The binder covers a mostly helical surface of the tRNA threonylcarbamoyladenosine biosynthesis protein TsaE from Actinomycetota. Two helices there present a patch of alanines bordered by glutamates and arginines, with a loop alongside. The binder is a nanobody, numbered sequentially along its chain, as the target is, rather than by an antibody scheme. All structures and changes in binding described here come from computation, not experiment.

Target sequence: MQISAKITTVTEMEELGAAIAARLSAGDLVILRGELAAGKTALVRGLGAGLGIIEQISSPTFVIARRHLGPIPLTHVDLYRLLDHSNMRAEVGDLDLEADLTTGVVVVEWGDETFFDEVRLVVNIAITSPEEREVTLDWRS

Starting nanobody sequence: QLQLVESGGGLVQAGGSMRLSCAASRNPTIASDGWHRQAPGKQRELVAKILGGNITYADSVKGRFTISRDNTKNTVYLQMNSLKVEDTAVYYCAAYVVEDIGRYWGQGTQVTVSS

Backbone model:
């Protein structure tokens, strides 16, 4: 099922993230797609807040994955640095995200759904103007 | 349609206190509650936000304002202490509703702080 929303501020993107989190449970994997500076990390901040994560959430670009404790733990993954690697599938496998899914939610920026057995949600963020984004939510169950 | 109704605004002396209330006409699942304000000639700005379990305040109001929610009354509050003339603005409540994937606004309530 696909839903679209227009977002014009960072605060609205965070609010959308929190609304998404209300429909997630442990075991759920979310893929976020969009250009650089489209708002993926703002959406993850909102999603983390919705899961009860209190600590600051920032992009895990250099470490690729960052884990956040809370009532529903969040593993925040950014595959941007791996996109041009010939062994990307093996490197993603080495993250062992299946272990994280046993107790929490995994969110993958720049993810490819073919790398994962089940994806709960695919989010696409399109930049439609300097101040506007169109966010498409494609729920896979 | 969800309706948000602000109350509690008015005239107050500098240094005083005031509590704003925002009542919702239904009981939807709320992803975020917030208070915003718009002073004459300025853009609307965030004052305080509850996002999931996290609370954020604008720097200009930290330590003076407190946002809270009473789920049994479907009401969000803004307690404003140590008010300053620069707090004069129309205050708007906002709620982001999970079921609608959208934000709703109240009509606004005037707060005027006199010296």
């Amino acid at each position: 099922m696909q839903i679209s929303a227009k977002i014009t501020t960072v605060t609205e993107m965070e609010e959308l993230g929190a609304a998404i989190a209300a429909r997630l449970s442990a075991g759920d994997l979310v893929i976020l797609r969009g250009e650089l500076a489209a708002g993926k990390t703002a959406l993850v901040r909102g999603l983390g807040a919705g899961l009860g994560i209190i600590e600051q959430i920032s992009s895990p670009t250099f470490v690729i994955a960052r884990r956040h404790l809370g009532p529903i733990p969040l593993t925040h993954v950014d595959l941007y640095r791996l996109l041009d690697h010939s062994n990307m599938r093996a490197e993603v496998g080495d993250l062992d995200l299946e272990a994280d899914l046993t107790t929490g939610v995994v969110v993958v920026e720049w993810g490819d759904e073919t790398f994962f057995d089940e994806v709960r949600l695919v989010v696409n963020i399109a930049i439609t103007s300097p101040e506007e984004r169109e966010v498409t939510l494609d729920w896979r169950s | 349609q969800l309706q948000l109704v602000e109350s509690g605004g008015g005239l107050v002396q500098a240094g005083g206190s005031m509590r704003l209330s925002c009542a919702a006409s239904r009981n939807p699942t709320i992803a975020s509650d917030g208070w915003h304000r718009q002073a004459p000639g300025k853009q609307r700005e965030l004052v305080a936000k509850i996002l999931g379990g996290n609370i954020t305040y604008a720097d200009s109001v930290k330590g003076r304002f407190t946002i809270s929610r009473d789920n049994t009354k479907n009401t969000v509050y803004l307690q404003m202490n140590s008010l300053k003339v620069e707090d004069t603005a129309v205050y708007y409540c906002a709620a982001y509703v999970v079921e609608d994937i959208g934000r709703y606004w109240g009509q606004g309530t005037q707060v005027t702080v006199s010296s």

At the start, the binder's CDR1 places Ala31 against target Ala18 and Ala19, and Ser32 against Glu15. CDR2 contributes Lys49, Leu51 and Asn54, while CDR3 contributes Tyr96, Val98 and Arg103. Each variant is compared with the parent sequence, meaning the best design so far, and only an improvement is carried forward.

Replacing Asn54 with Arg in CDR2 leaves predicted affinity about the same. The asparagine forms a hydrogen bond to the backbone of Ile53 in the target loop, and the arginine does likewise. Both side chains can donate such a bond, and the added charge finds no partner in this model. The parent sequence keeps Asn54.

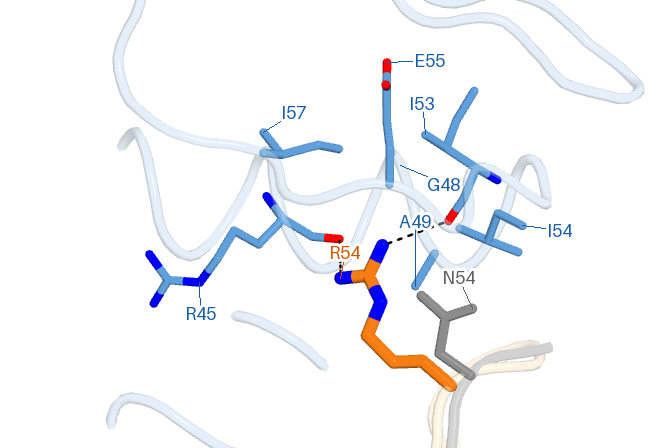
Asn54 to Arg, with the old side chain in gray, the new one in orange and target residues, including Arg45 and Ile53, in blue. Each close-up shows one of several predicted models, with close polar atoms joined by dashes; the description keeps to bonds found in a majority of the models.

With Leu51 to Asn, also in CDR2, predicted affinity is much lower. Leucine spans both target helices, resting on Glu14, Glu15, Ala18 and Ala49, whereas the variant cannot be placed reliably on the target. A polar amide is probably a poor match for alanine methyl groups and the hydrocarbon stems of glutamates.

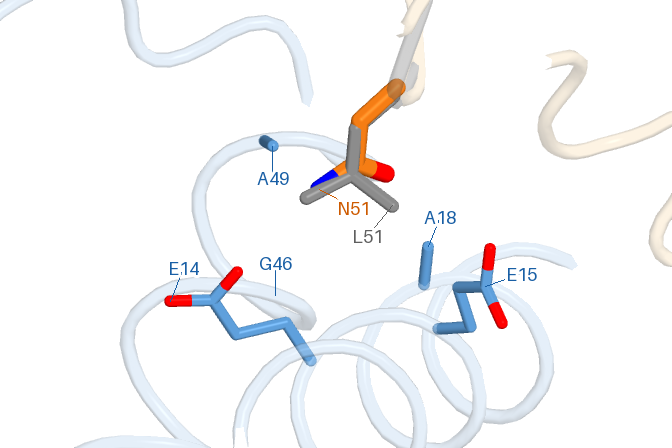
Leu51 to Asn, overlaid on the parent's pose beside target Glu14, Glu15, Ala18 and Ala49.

Combining Ser32 to Lys in CDR1 with Val98 to Leu in CDR3 lowers predicted affinity sharply. In the parent, Ser32 hydrogen-bonds to target Glu15, and Val98 lies against target Ala19 and Ala22. The variant has no dependable binding geometry. Both replacements add bulk and may crowd the helix, but their effects cannot be separated.

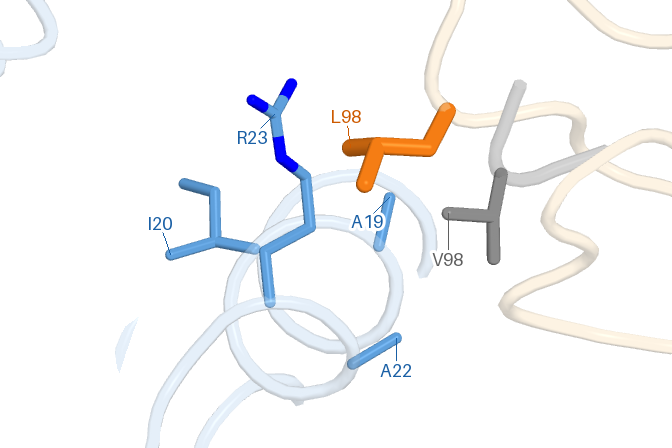
Val98 to Leu, near target Ala19, Ala22 and Arg23.

Lys49 to His in CDR2 gives a higher predicted affinity. Lysine contacts target Thr11 and forms a salt bridge with Glu14, while histidine only grazes Thr11 and Glu15. These contacts do not explain the gain, though they show that a modelled salt bridge can be dispensable. His49 enters the parent sequence.

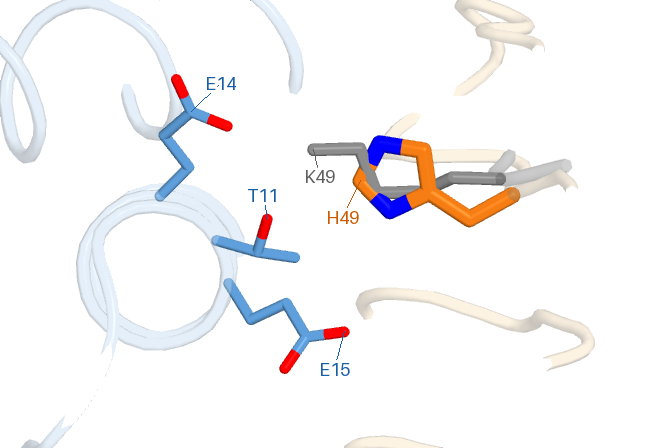
Lys49 to His, with target Thr11, Glu14 and Glu15.

For Tyr96 to Lys in CDR3, predicted affinity is far lower. The tyrosine lies across target Glu15, Leu16 and Ala19, and with lysine no convincing complex emerges. A thin, flexible chain may be unable to stand in for the broad ring, even when its charge complements a nearby glutamate.

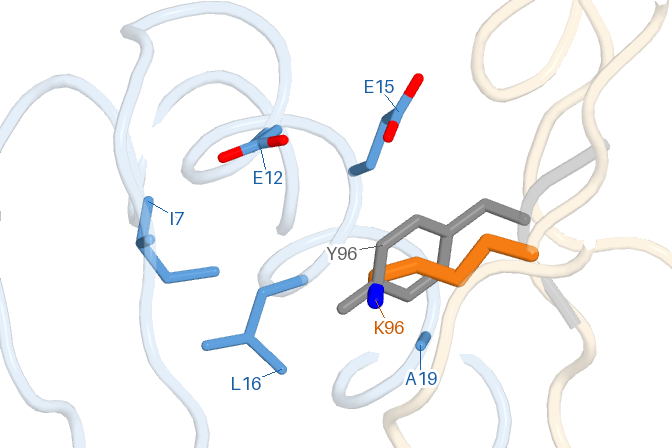
Tyr96 to Lys, facing target Glu15, Leu16 and Ala19.

Tyr96 to Arg, at the same position, leaves predicted affinity essentially unchanged. Arginine gives up target Leu16 and Ala19 but stays against Glu15 and forms a salt bridge with it. Elsewhere, binder Ile101 gains contact with target Ile3 and Leu16, Val98 trades target Ala19 for Arg23, and Ser32 loses its hydrogen bond to Glu15. Gains and losses appear to balance, and the flat guanidinium group may imitate a ring better than lysine can. Tyr96 stays.

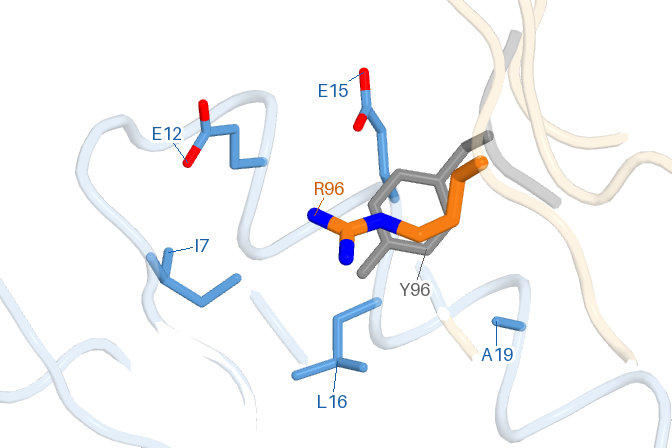
Tyr96 to Arg, beside target Glu12, Glu15, Leu16 and Ala19.

The CDR1 replacement Ala31 to Arg makes predicted affinity much lower. The alanine methyl group meets target Ala18 and Ala19, but the arginine variant finds no well-defined position. Surfaces lined with alanines approach each other closely, which probably leaves no room for a long, charged side chain.

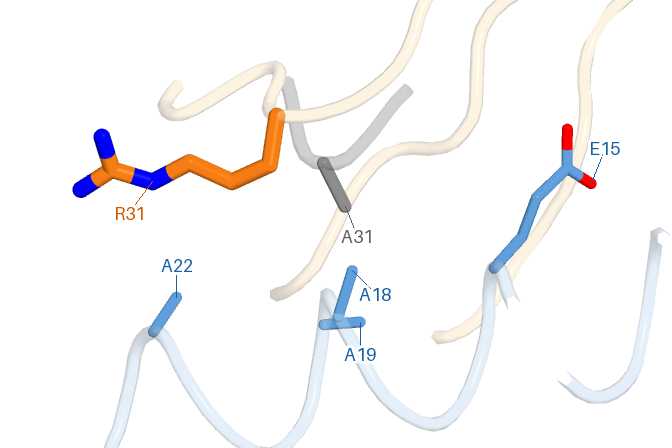
Ala31 to Arg, superimposed on the parent's pose next to target Ala18 and Ala19.

Changing Gly53 to Ala in CDR2 raises predicted affinity. Glycine has no persistent contact with the target. Alanine rests against target Gly52, and its backbone hydrogen-bonds to the backbone of target Ala49. The methyl group plausibly adds a little packing while restricting the binder loop to a shape that suits this bond. The parent sequence now carries His49 and Ala53.

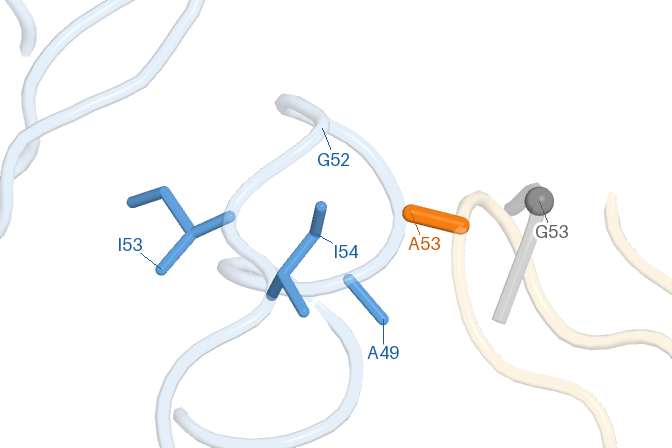
Gly53 to Ala, with target Ala49, Gly52 and Ile53.

When the binder takes both Gly52 to Asp in CDR2 and Arg103 to Ile in CDR3, predicted affinity falls steeply. The glycine lightly brushes target Ala49 and Gly50, and the arginine forms a salt bridge with target Glu15. The variant's placement is too uncertain to assign contacts. It loses a positive charge and gains a negative one near an acidic surface, so either replacement, or both, could be responsible.

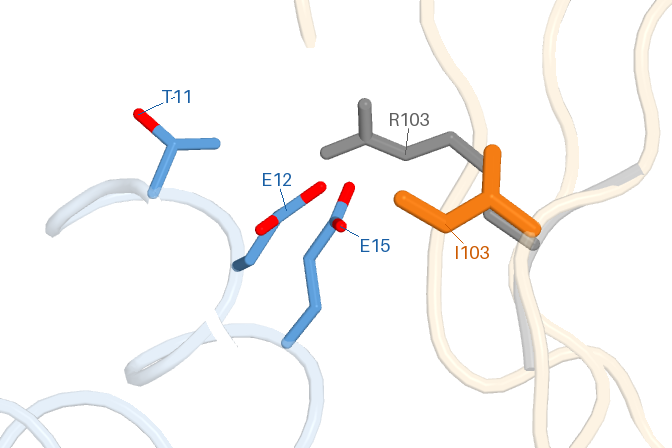
Arg103 to Ile, overlaid on the parent's pose near target Thr11, Glu12 and Glu15.

His49 to Lys restores the starting residue, and predicted affinity is lower. In the present parent, which includes Ala53, the histidine sits against target Glu15 and hydrogen-bonds to it. Lysine returns to target Thr11 and the salt bridge with Glu14. The compact ring's interaction with Glu15 seems to be worth more than that ion pair.

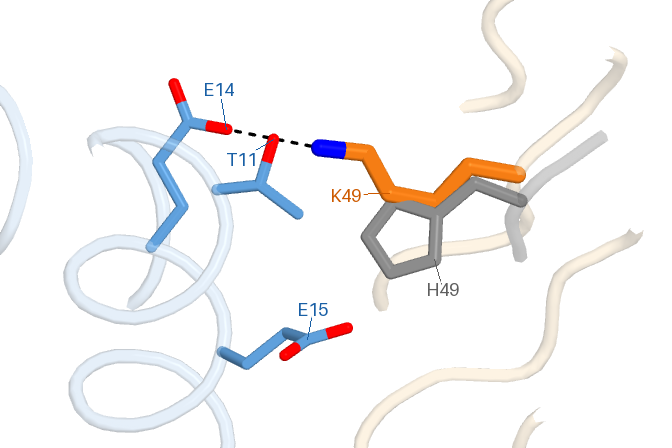
His49 to Lys, alongside target Thr11, Glu14 and Glu15.

Shortening Leu51 to Val gives a far lower predicted affinity. Leucine's firm packing against target Glu14, Glu15, Ala18 and Ala49 dwindles to glancing contact with those residues and Gly46. New contacts from binder Asn54 to target Ala49 and from Val98 to target Arg23 do not compensate. The position apparently needs reach as well as hydrophobicity.

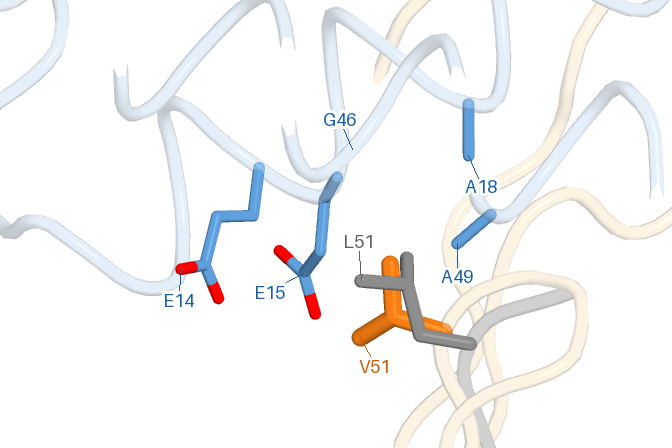
Leu51 to Val, among target Glu14, Glu15, Ala18, Gly46 and Ala49.

Asn54 to Arg, made on the current parent, yields a higher predicted affinity. Here the asparagine only skims target Ala49, Ile53 and Ile54, while arginine forms a salt bridge with target Glu14, despite approaching the like charge of target Arg45. The same replacement is neutral in the starting sequence, so context matters: His49 may leave Glu14 free for a new partner, or Ala53 may reposition the loop. Arg54 joins both in the parent sequence.

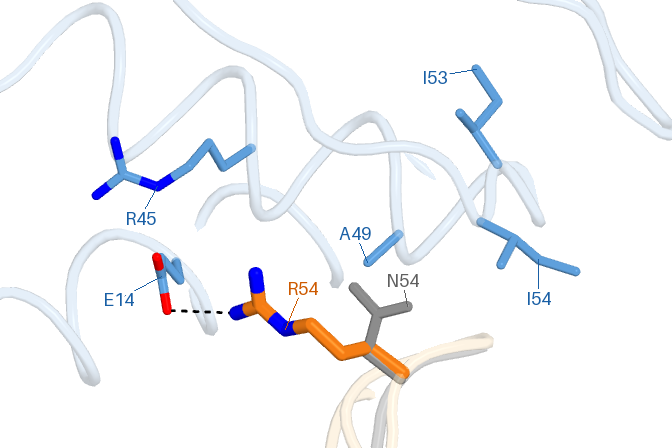
Asn54 to Arg, with target Glu14, Arg45, Ala49 and Ile53.

With Ala53 to His, predicted affinity is lower. Histidine keeps the contact with target Gly52 but loses the backbone hydrogen bond to target Ala49. The larger side chain probably holds the two main chains slightly apart.

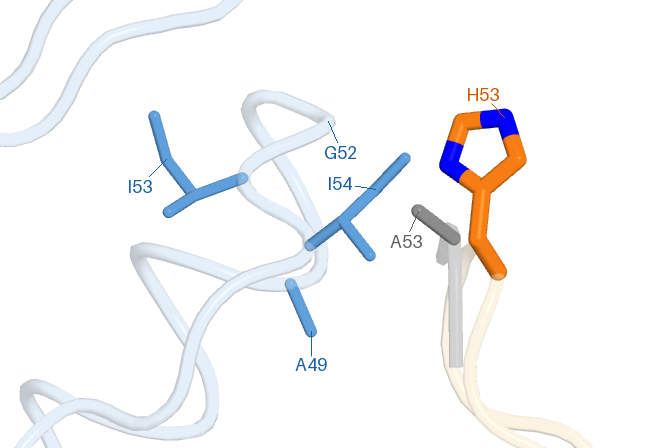
Ala53 to His, beside target Ala49 and Gly52.

A variant pairing Pro28 to Val in CDR1 with Ala53 to Gly also has lower predicted affinity. Neither proline nor valine at position 28 makes lasting contact with the target. Glycine loses the backbone bond and the packing against target Gly52, keeping only a faint touch on Ala49, and binder Arg54 parts from target Glu14 and Arg45. This fits the idea that Ala53 organizes CDR2, although an effect of Val28 cannot be excluded.

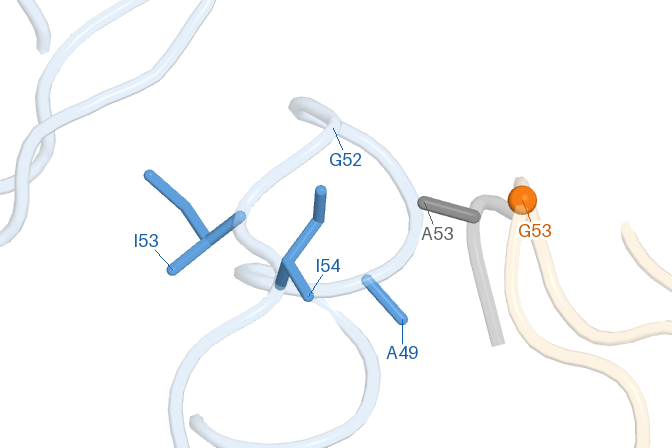
Ala53 to Gly, near target Ala49, Gly52 and Ile53.

Repeating His49 to Lys, now with Arg54 present, lowers predicted affinity. The histidine's hydrogen bond and packing with target Glu15 give way to marginal contact with Thr11 and Glu15. This time lysine forms no salt bridge with target Glu14, perhaps because Arg54 competes for it.

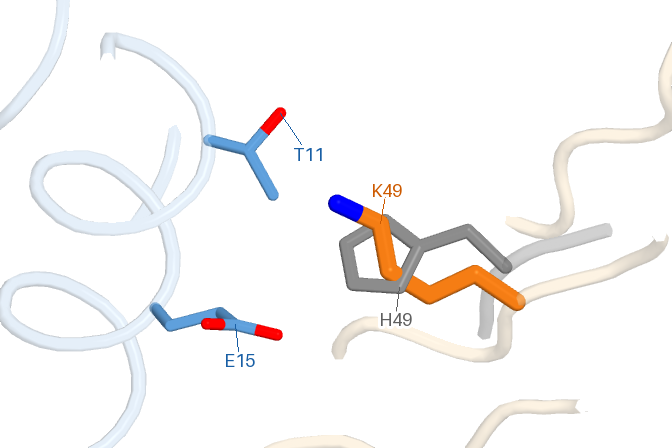
His49 to Lys, next to target Thr11 and Glu15.

Val98 to Asp in CDR3 brings a large drop in predicted affinity. Valine covers target Ala19, Ala22 and Arg23 in this parent, and the variant yields no trustworthy bound arrangement. Stripping water from a carboxylate to set it against alanines probably costs more than the nearby arginine can repay.

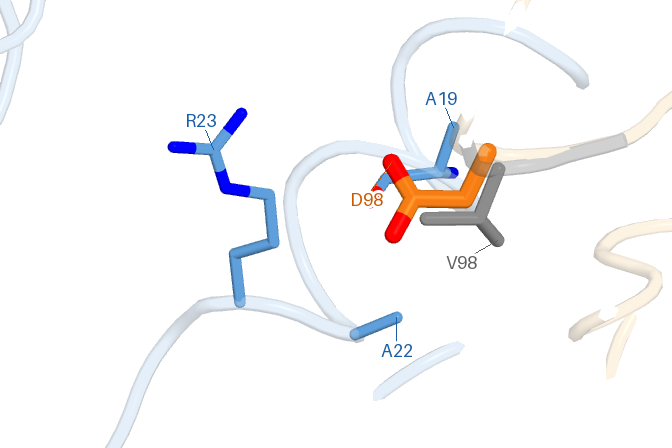
Val98 to Asp, facing target Ala19, Ala22 and Arg23.

Together, Ser32 to Ala in CDR1 and Ile101 to Leu in CDR3 make predicted affinity higher. Ala32 still lies against target Glu15, without serine's hydrogen bond. Ile101 presses on target Leu16, whereas Leu101 makes light contact with target Ile3, Leu16, Ala19 and Leu137. The hydroxyl may be expendable because binder His49 and Arg103 also engage Glu15, but the contacts do not clearly account for the gain, and neither replacement can be credited alone. Both enter the parent sequence.

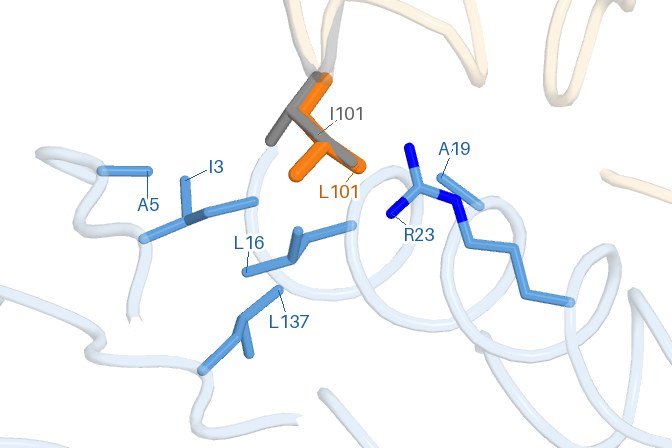
Ile101 to Leu, with target Ile3, Leu16, Ala19 and Leu137.

Enlarging Leu51 to Trp leaves predicted affinity much lower. Tryptophan keeps leucine's contacts with target Glu14 and Ala18 but loses Glu15 and Ala49. Binder Ala31 and Ala32 lose their packing against the helix, while Val98 gains target Ile20 and binder Glu99 forms a salt bridge with target Arg23. The bulky ring appears to tilt the nanobody, lifting CDR1 away at a cost that the new CDR3 contacts do not cover.

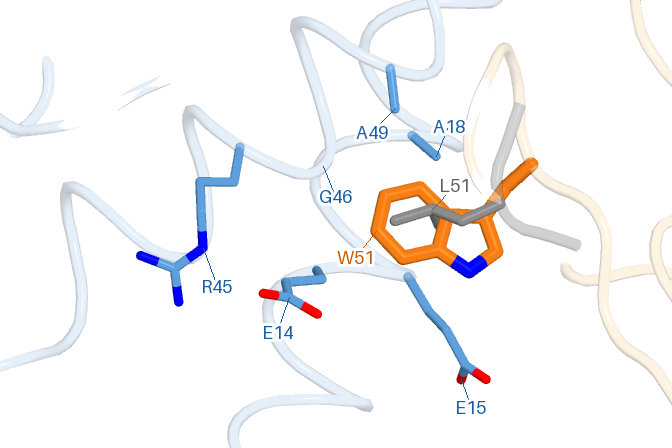
Leu51 to Trp, among target Glu14, Glu15, Ala18 and Ala49.

The best design of the series carries Ser32 to Ala, Lys49 to His, Gly53 to Ala, Asn54 to Arg and Ile101 to Leu. Its predicted affinity is far higher than that of the starting nanobody, and its interface is modelled with confidence.

Final nanobody sequence: QLQLVESGGGLVQAGGSMRLSCAASRNPTIAADGWHRQAPGKQRELVAHILGARITYADSVKGRFTISRDNTKNTVYLQMNSLKVEDTAVYYCAAYVVEDLGRYWGQGTQVTVSS

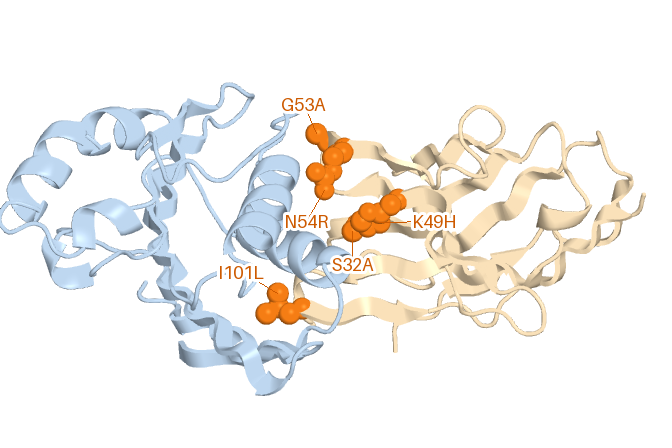
The whole final complex, with the target in pale blue, the binder in pale orange and the side chains that differ from the start as orange spheres.

Against this target, the predictions favor closely fitted, largely nonpolar side chains over the alanine patch. Binder Leu51 spans the two helices and is strongly preferred to a shorter, a bulkier or a polar residue. Small residues suit positions 31 and 32, and valine suits position 98. Position 96 appears to need a broad, flat group, with tyrosine and arginine faring alike and lysine far worse. Ala32 and Leu101 are supported only as a pair.

Around that core, the predictions favor polar partners for the target's glutamates: binder His49 and Arg103 for Glu15, and Arg54 for Glu14 once His49 and Ala53 are in place. Alanine at binder position 53 allows a backbone hydrogen bond to target Ala49 that neither glycine nor histidine makes. The main things to avoid are charge against the alanine patch at binder positions 31 and 98, a change of size at position 51, and the assumption that a lysine will help simply because a glutamate is near.